# Design review: a minibinder against a Bacteroidota DUF4168 protein

The starting design is an 84-residue minibinder that lays its second helix across the helices of its target, a DUF4168 domain-containing protein from Bacteroidota. Every structure and binding outcome here is computed, not measured.

Target sequence, possibly a single domain: MKKNISLLLLALICMTALQAQESMAEQQARLDSSQRVLMKDSLQMTDAQVDTVFAIRNRHWEAIAAVRANSTITVAQQQEQFEMLKQETYAAMRTALGTTLFDRYTQLISSRAQRRNNANAAAPLTGANN

Starting design: MLDLFGEGVDSDGYYEVNYPLLPKEYLILIQNSTKIVVEVYDKDGNKTTYTFNPDDDEDDAVMDFLAVSFFENAKETTIKAKKK

Co-folded model of the target and the binder:
């Protein structure tokens, strides 16, 4: 009786953890799909260019994870390696897209974020005031 | 390292966020924050500030945060957030 209840509870915990992991993977995939549409529609990137951007981004995140896992370096050394990885990733992006398209991509991202930031700051004083 | 949020909170209710983050950590931050602020300093010391409200249902807001966090960490970048 107690062993069967414990096994059922453990199975429920494992299933919950697996579903949570799949849900985050699905969220990431949906957000990546939205970003893919943006790159194609606003910047006229080809599918191959979009795939290359994602591959460079994913390799960057893998490199960040490796630096964070390195227990043999100081925090200052770690930050220096993060800066190096950022510069290497930007260089790879510029090489893959060319300077003009790379600049348009970074400007699109910054301008979208600024427009959202401006809209949030200008949001009407509603709710409790009304 | 295991905790996304730093130890302290400022007078406005913002916690410092450990940066840079990995993809799943960005998603967890989004799910647990009502507001996220990214501050980027260029080499000349000019600051650009981006503010995101993850509780908005628009995928564009979340996607823009992820994109800014990736591309705007060229010099010195800080992230702070208000918890849900």
């Amino acid at each position: 009786m107690k062993k069967n209840i414990s096994l059922l509870l453990l199975a429920l915990i494992c299933m919950t953890a697996l579903q949570a992991q799949e849900s985050m993977a699905e969220q990431q995939a949906r957000l990546d799909s939205s970003q893919r549409v943006l790159m194609k529609d606003s910047l006229q990137m080809t599918d191959a260019q979009v795939d290359t951007v994602f591959a460079i981004r994913n390799r960057h995140w893998e490199a960040i994870a490796a630096v964070r896992a390195n227990s043999t370096i100081t925090v200052a050394q770690q930050q220096e390696q993060f800066e190096m990885l950022k510069q290497e990733t930007y260089a790879a992006m510029r090489t893959a897209l060319g300077t003009t398209l790379f600049d348009r991509y970074t400007q699109l991202i910054s301008s979208r974020a600024q427009r959202r930031n401006n809209a949030n700051a200008a949001a009407p004083l509603t709710g409790a005031n009304n | 390292m295991l905790d996304l949020f730093g130890e302290g909170v400022d007078s406005d209710g913002y916690y410092e966020v450990n940066y840079p983050l990995l993809p799943k950590e960005y998603l967890i931050l989004i799910q647990n924050s009502t507001k996220i602020v990214v501050e980027v300093y260029d080499k000349d010391g000019n600051k650009t500030t981006y503010t995101f409200n993850p509780d908005d249902d628009e995928d564009d807001a979340v996607m823009d945060f992820l994109a800014v966090s990736f591309f705007e960490n060229a010099k010195e970048t800080t992230i702070k957030a208000k918890k849900k």

On the binder's second helix, D59 pairs with target R30, and D64 with target R112 and R116. Binder F70 and F71 nestle around target M93. Elsewhere, binder loop residues P20 and L22 cover target I64, the first helix meets target M24, W61 and R68, and the second strand runs past target A113 and N117.

Each candidate is built on the baseline, the best design so far, and compared with it. Its swaps carry forward only if it becomes the new baseline.

## L21->D and F71->W

Binder loop residue L21 only grazes target W61 and R68. Binder F71 rests against target M93, Y105 and T106, with a backbone hydrogen bond to Y90.

The calculation strongly disfavors this candidate. D21 forms a salt bridge with target R68 and W71 reaches target F102, but binder P20 comes away from target I64 and F82. The new contacts may come at the cost of seating that loop.

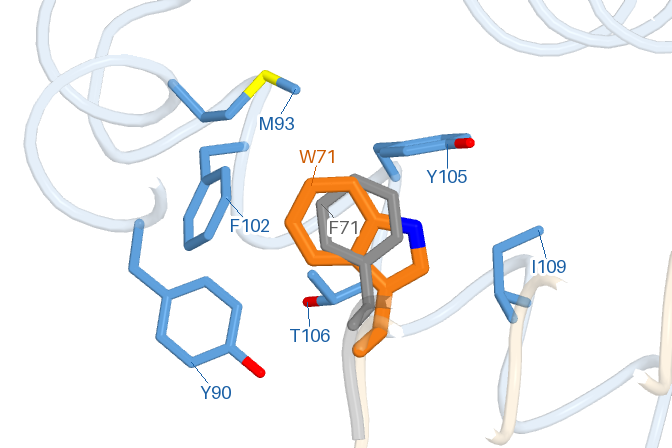
F71->W, with the old side chain gray, the new one orange, and target residues including Y90, M93, F102 and Y105 blue. Only one of the repeated predictions is pictured each time, with dashes for its possible hydrogen bonds; a bond that most other predictions lack is treated as absent in the text.

## K24->E and A61->V

Binder K24, in the first helix, lies against target M24. A61, in the second, meets target R116.

The result is a predicted gain, and this candidate becomes the baseline. E24 still touches target M24, V61 leans on target R112, and binder D60 gains a hydrogen bond to target S34. Valine may fill space better, and the added negative charge may suit this arginine-rich site, but neither swap is tested alone.

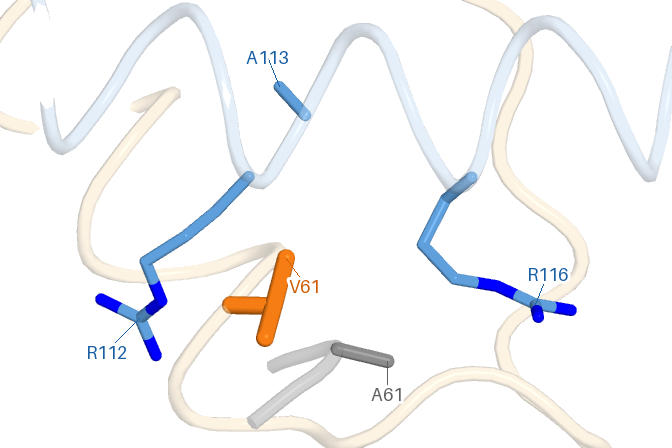
A61->V beside target R112, A113 and R116.

## D59->V and M63->E

In the binder's second helix, D59 hydrogen-bonds to target Q27 and pairs with R30, while M63 contacts target L31.

This pair is disfavored by the calculation. Both new side chains settle against target L31, and neither forms a salt bridge. The likely cost is removing a paired acid while adding an unpaired one.

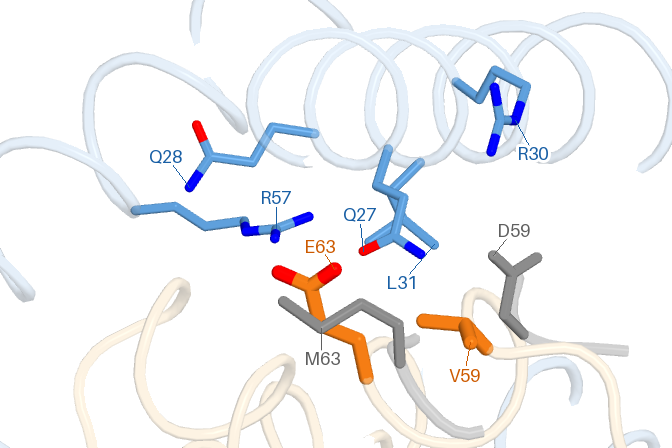
M63->E and D59->V near target Q27, R30 and L31.

## L22->E, D57->N, D59->N and D60->S

Binder L22 covers target I64 and A65. Binder D57, in a loop, and D59 and D60, in the second helix, form salt bridges with target R116, R30 and R112, respectively.

A large predicted loss follows, and the binder cannot be placed reliably. Neutralizing the arginines' partners and putting charge on a nonpolar patch are both plausible causes.

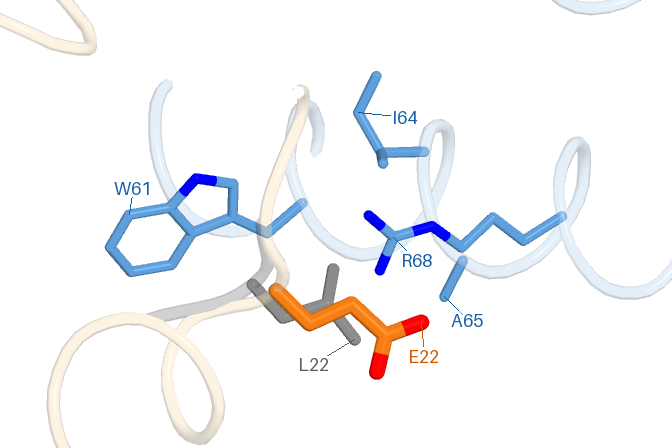
L22->E with target W61, I64, A65 and R68.

## P20->V, D60->E, M63->E and E72->G

Binder P20 sits against target I64 and F82, D60 engages target S34 and R112, and M63 touches target L31. Binder loop residue E72 hydrogen-bonds to target S110.

The calculation favors this candidate, and all four swaps enter the baseline. In a shifted pose, E60 forms salt bridges with target R112, R115 and R116. E63 pairs with target R112 and makes hydrogen bonds with S34 and Q35. V20 keeps the proline's contacts, and G72 only brushes target Y90.

Glutamate's longer reach at position 60 probably helps, though the swaps share the credit. M63->E found no charged partner when combined with D59->V, so its value seems to depend on its neighbors and the pose.

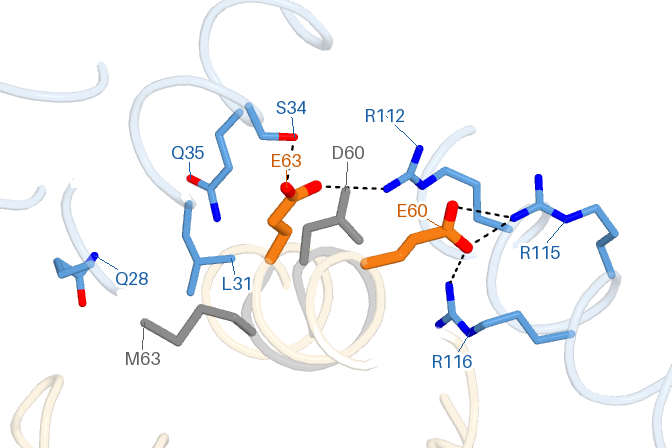
D60->E and M63->E among target S34, Q35, R112, R115 and R116.

## E25->A and F70->G

Binder E25, in the first helix, pairs with target R68. The ring of binder F70 lies among target R57, H60, W61, T89 and M93.

The predicted loss is large, with no dependable placement of the binder. Glycine probably empties the ring's pocket and loosens the helix, while alanine cannot keep the salt bridge.

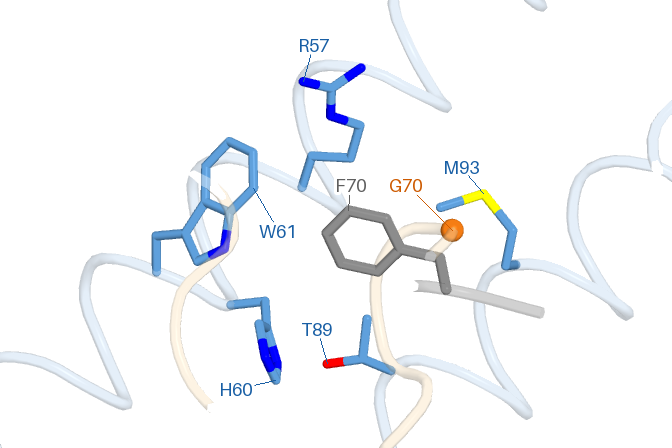
F70->G, laid onto the baseline pose, with target R57, H60, W61, T89 and M93.

## Y19->H, E24->M, E63->M and N73->Q

Binder E24 and loop residues Y19 and N73 only skim the target. Binder E63 is closely engaged with target L31, S34, Q35 and R112.

This combination is heavily disfavored by the calculation. The pose shifts and binder M63 holds no lasting contact. Binder M24 meets the target's own M24, while H19 and Q73 stay peripheral. Losing the glutamate's polar network is the likeliest explanation.

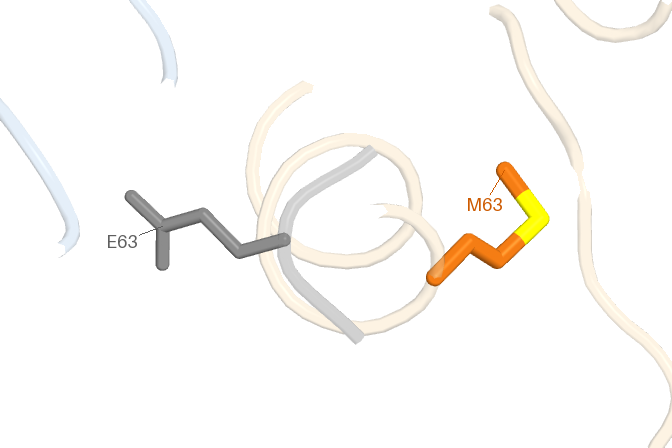
E63->M, with the old binder laid onto the new pose and no target residue near enough to draw.

## I28->E, E60->D, E63->Q and N73->D

Binder I28, in the first helix, grazes target M24, and N73 grazes target Q87 and Y90. Binder E60 and E63 share target R112, with E60 also reaching target R115 and R116.

Together the swaps bring a large predicted loss. The binder moves, leaving D60 with only a glancing contact to target R112 and Q63 against target L31. E28 and D73 make little or no contact. Shortening one acid and neutralizing the other probably releases the arginines.

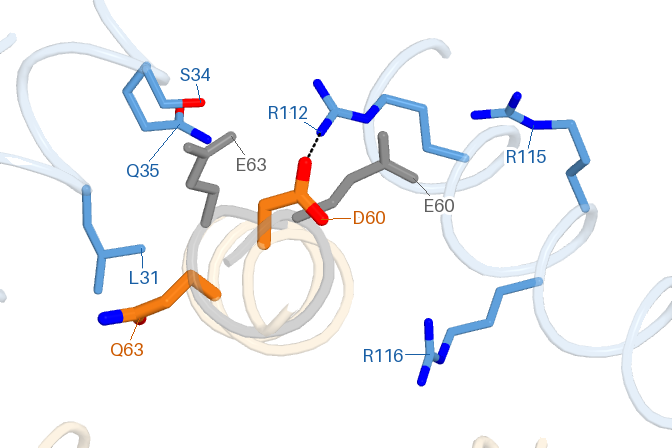
E63->Q and E60->D near target L31, S34, R112, R115 and R116.

## Y19->Q, L22->V, D64->Y and G72->L

Binder Y19 and G72 are at the fringe of the interface. L22 covers target I64, A65 and R68, and D64 touches target I109 while pairing with R112 and R116.

The calculation strongly disfavors the candidate and settles on no trustworthy pose. A bulky, neutral tyrosine in place of a paired acid is a reasonable suspect, though the loop swaps may also matter.

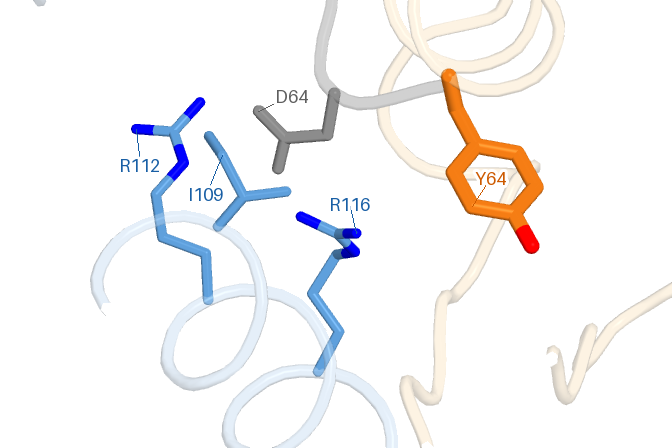
D64->Y, laid onto the baseline pose, with target I109, R112 and R116.

## E25->K, N53->G, E60->I and S69->F

Binder E25 pairs with target R68, and E60 with target R112, R115 and R116. Binder loop residue N53 skims target N120 and N130, while S69, in the second helix, has a backbone hydrogen bond with target K86.

Here the predicted loss is large and the bound arrangement is uncertain. Lysine may repel target R68, and isoleucine offers the other arginines no countercharge.

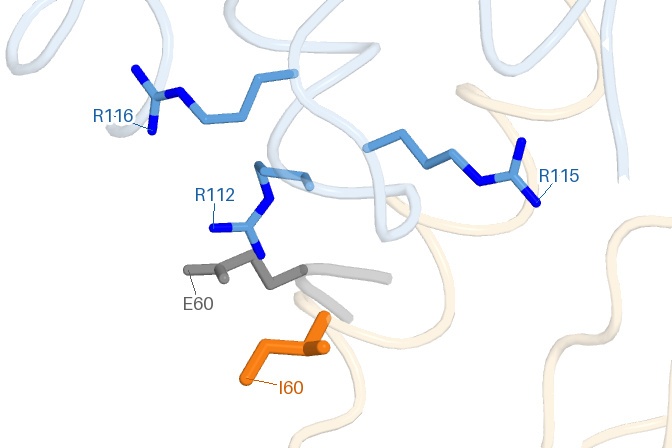
E60->I beside target R112, R115 and R116.

## V20->P and L66->I

Binder V20 contacts target I64 and F82, with a backbone hydrogen bond to R68. L66, in the binder's second helix, rests on target W61.

The outcome is a predicted loss. P20 keeps the valine's contacts, but I66 loses touch with the target, and binder Y50 moves from target I109 and S110 to A113. Isoleucine branches closer to the backbone and may fit target W61 less well, though the proline could contribute too.

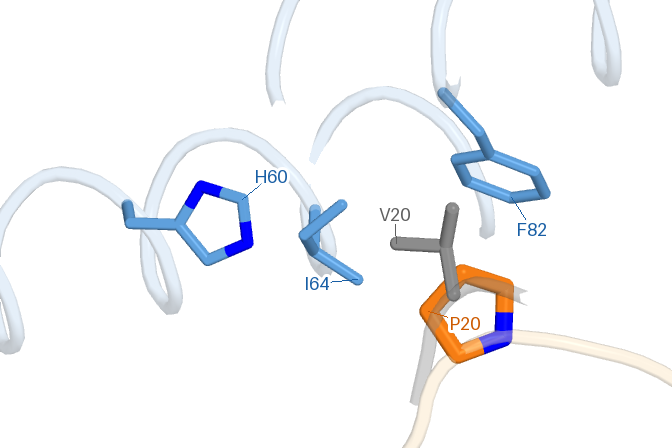
V20->P with target H60, I64 and F82.

## V20->P and L27->F

Binder V20 lies on target I64 and F82, and L27, in the first helix, touches target M24.

These swaps are strongly disfavored by the calculation. P20 preserves the local contacts and F27 spreads onto target Q27, Q28 and L31, while binder Y50 again leaves target I109 and S110. The contacts do not explain the size of the loss.

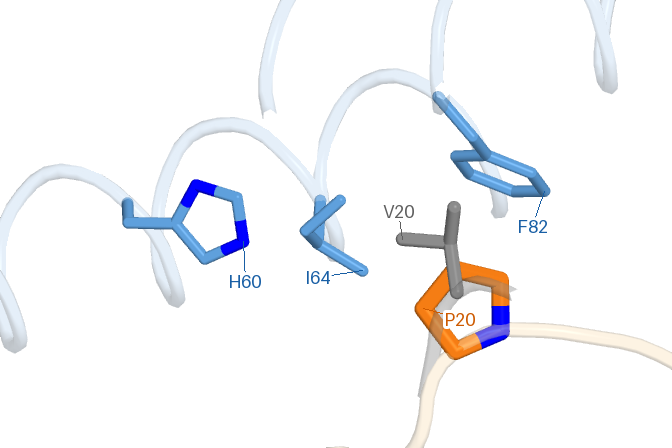
V20->P beside target H60, I64 and F82.

## L27->E, E60->D, D64->A and A74->G

Binder L27 meets target M24, and loop residue A74 meets target E83 and K86. Binder E60 and D64 both pair with target R112 and R116, and E60 with target R115 as well.

A large predicted loss results, along with a shifted pose. E27 lies against target Q28 and L31, D60 holds only target R116, and A64 and G74 largely disengage. Weaker charge pairing at the arginine cluster is the probable cause.

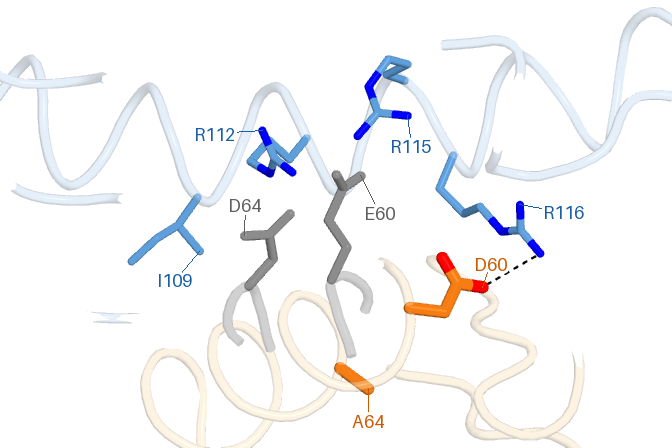
E60->D and D64->A with target I109, R112, R115 and R116.

## V20->P, E60->D, V61->A and E63->M

These swaps restore starting residues. Binder V20 touches target I64 and F82, V61 touches target R116, and E60 and E63 hold the polar network around target R112.

The calculation disfavors the reversal by a wide margin. The pose shifts, D60 forms no salt bridge, and M63 lies along target S34, Q35 and L38. P20 and A61 keep their partners, which points toward the two glutamates as the more important losses.

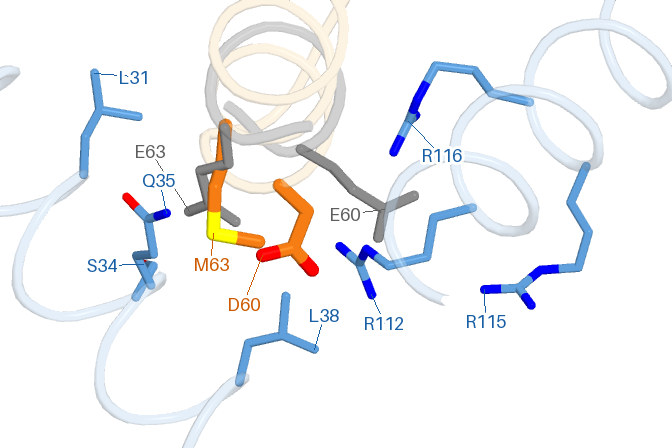
E63->M and E60->D near target S34, Q35, L38, R112 and R116.

## L27->F and D59->V

Binder L27 contacts target M24, while D59 pairs with target R30 and leans on L31.

This candidate shows a predicted loss. F27 adds contacts with target Q27 and L31, and V59 rests against target R30 and L31 without a charge to offer. The extra nonpolar contact apparently does not make up for the salt bridge.

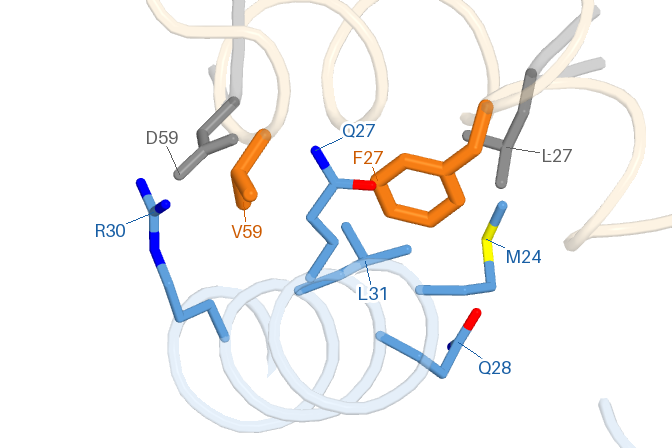
L27->F and D59->V with target M24, Q27, R30 and L31.

## Y26->F and D59->V

Binder Y26, in the first helix, lightly brushes target W61 and K86. Binder D59 is the partner of target R30.

The pair incurs a large predicted loss. In the altered pose, F26 has no stable contact, V59 only skims the target, and binder V20 leaves target I64 and F82. The missing salt bridge may unsettle the binder, and a role for the tyrosine hydroxyl cannot be excluded.

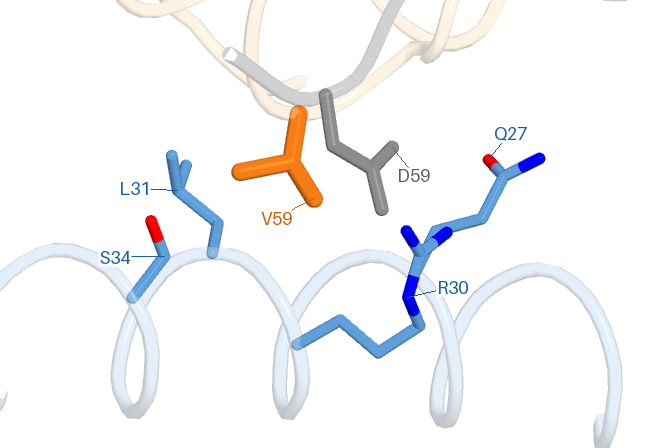
D59->V near target Q27, R30, L31 and S34.

## I28->E and D59->V

Binder I28 makes marginal contact with target M24, and D59 engages target R30 and L31.

The calculation sharply disfavors this candidate and gives no reliable pose. Losing the salt bridge probably contributes. Since D59->V fared less badly alongside L27->F, its companion swap seems to matter as well.

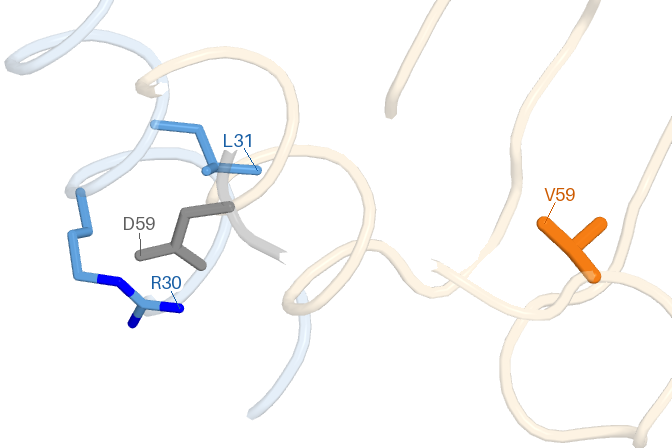
D59->V, laid onto the baseline pose, with target R30 and L31.

## Y15->G, Q31->K, D59->V and E60->D

Binder loop residue Y15 has no persistent target contact, and Q31, in the first helix, grazes target Q27. Binder D59 pairs with target R30, and E60 with target R112, R115 and R116.

The predicted loss is large. G15 stays off the interface, K31 and V59 make only faint contacts, and D60 pairs with target R116 alone. Reduced charge pairing is again the likely reason.

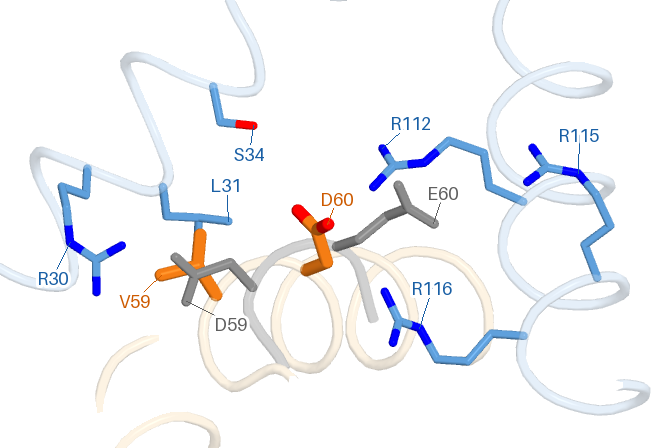
E60->D and D59->V with target R30, L31, R112, R115 and R116.

## The design with P20->V, K24->E, D60->E, A61->V, M63->E and E72->G

The best design overall carries these six swaps. The calculation strongly favors it over the start, and its interface is predicted with confidence.

Final sequence: MLDLFGEGVDSDGYYEVNYVLLPEEYLILIQNSTKIVVEVYDKDGNKTTYTFNPDDDEDEVVEDFLAVSFFGNAKETTIKAKKK

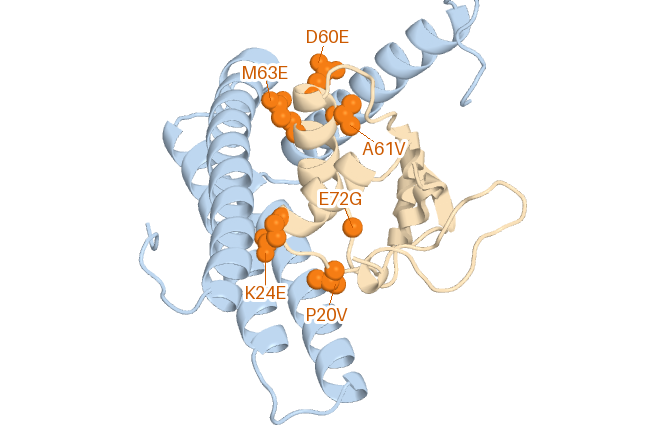
The whole final complex, with the target pale blue, the binder pale orange and side chains that differ from the start as orange spheres.

Above all, the predictions favor an acidic second helix facing the target's arginines. Binder D59 serves target R30, while E60, E63 and D64 serve the cluster of target R112, R115 and R116. Length appears to matter along with charge, since glutamate at binder position 60 spans the cluster in a way aspartate does not.

The favored design also keeps nonpolar anchors. The aromatic ring of binder F70 sits by target W61 and M93, and that of F71 by target F102, Y105 and I109. Aliphatic V20 and L22 cover the patch around target I64, L66 meets target W61, and V61 lies along target R116. Binder Y50 rests on target I109 and S110, and E25 supplies an acid for target R68. These roles are inferred from contacts and combined swaps, as no position is varied alone.

The predictions disfavor candidates that neutralize or shorten the paired acids, put charge at binder position 22, or strip the ring from position 70. Larger aromatics at binder positions 27 and 71 add contacts, but no candidate carrying them shows a predicted gain.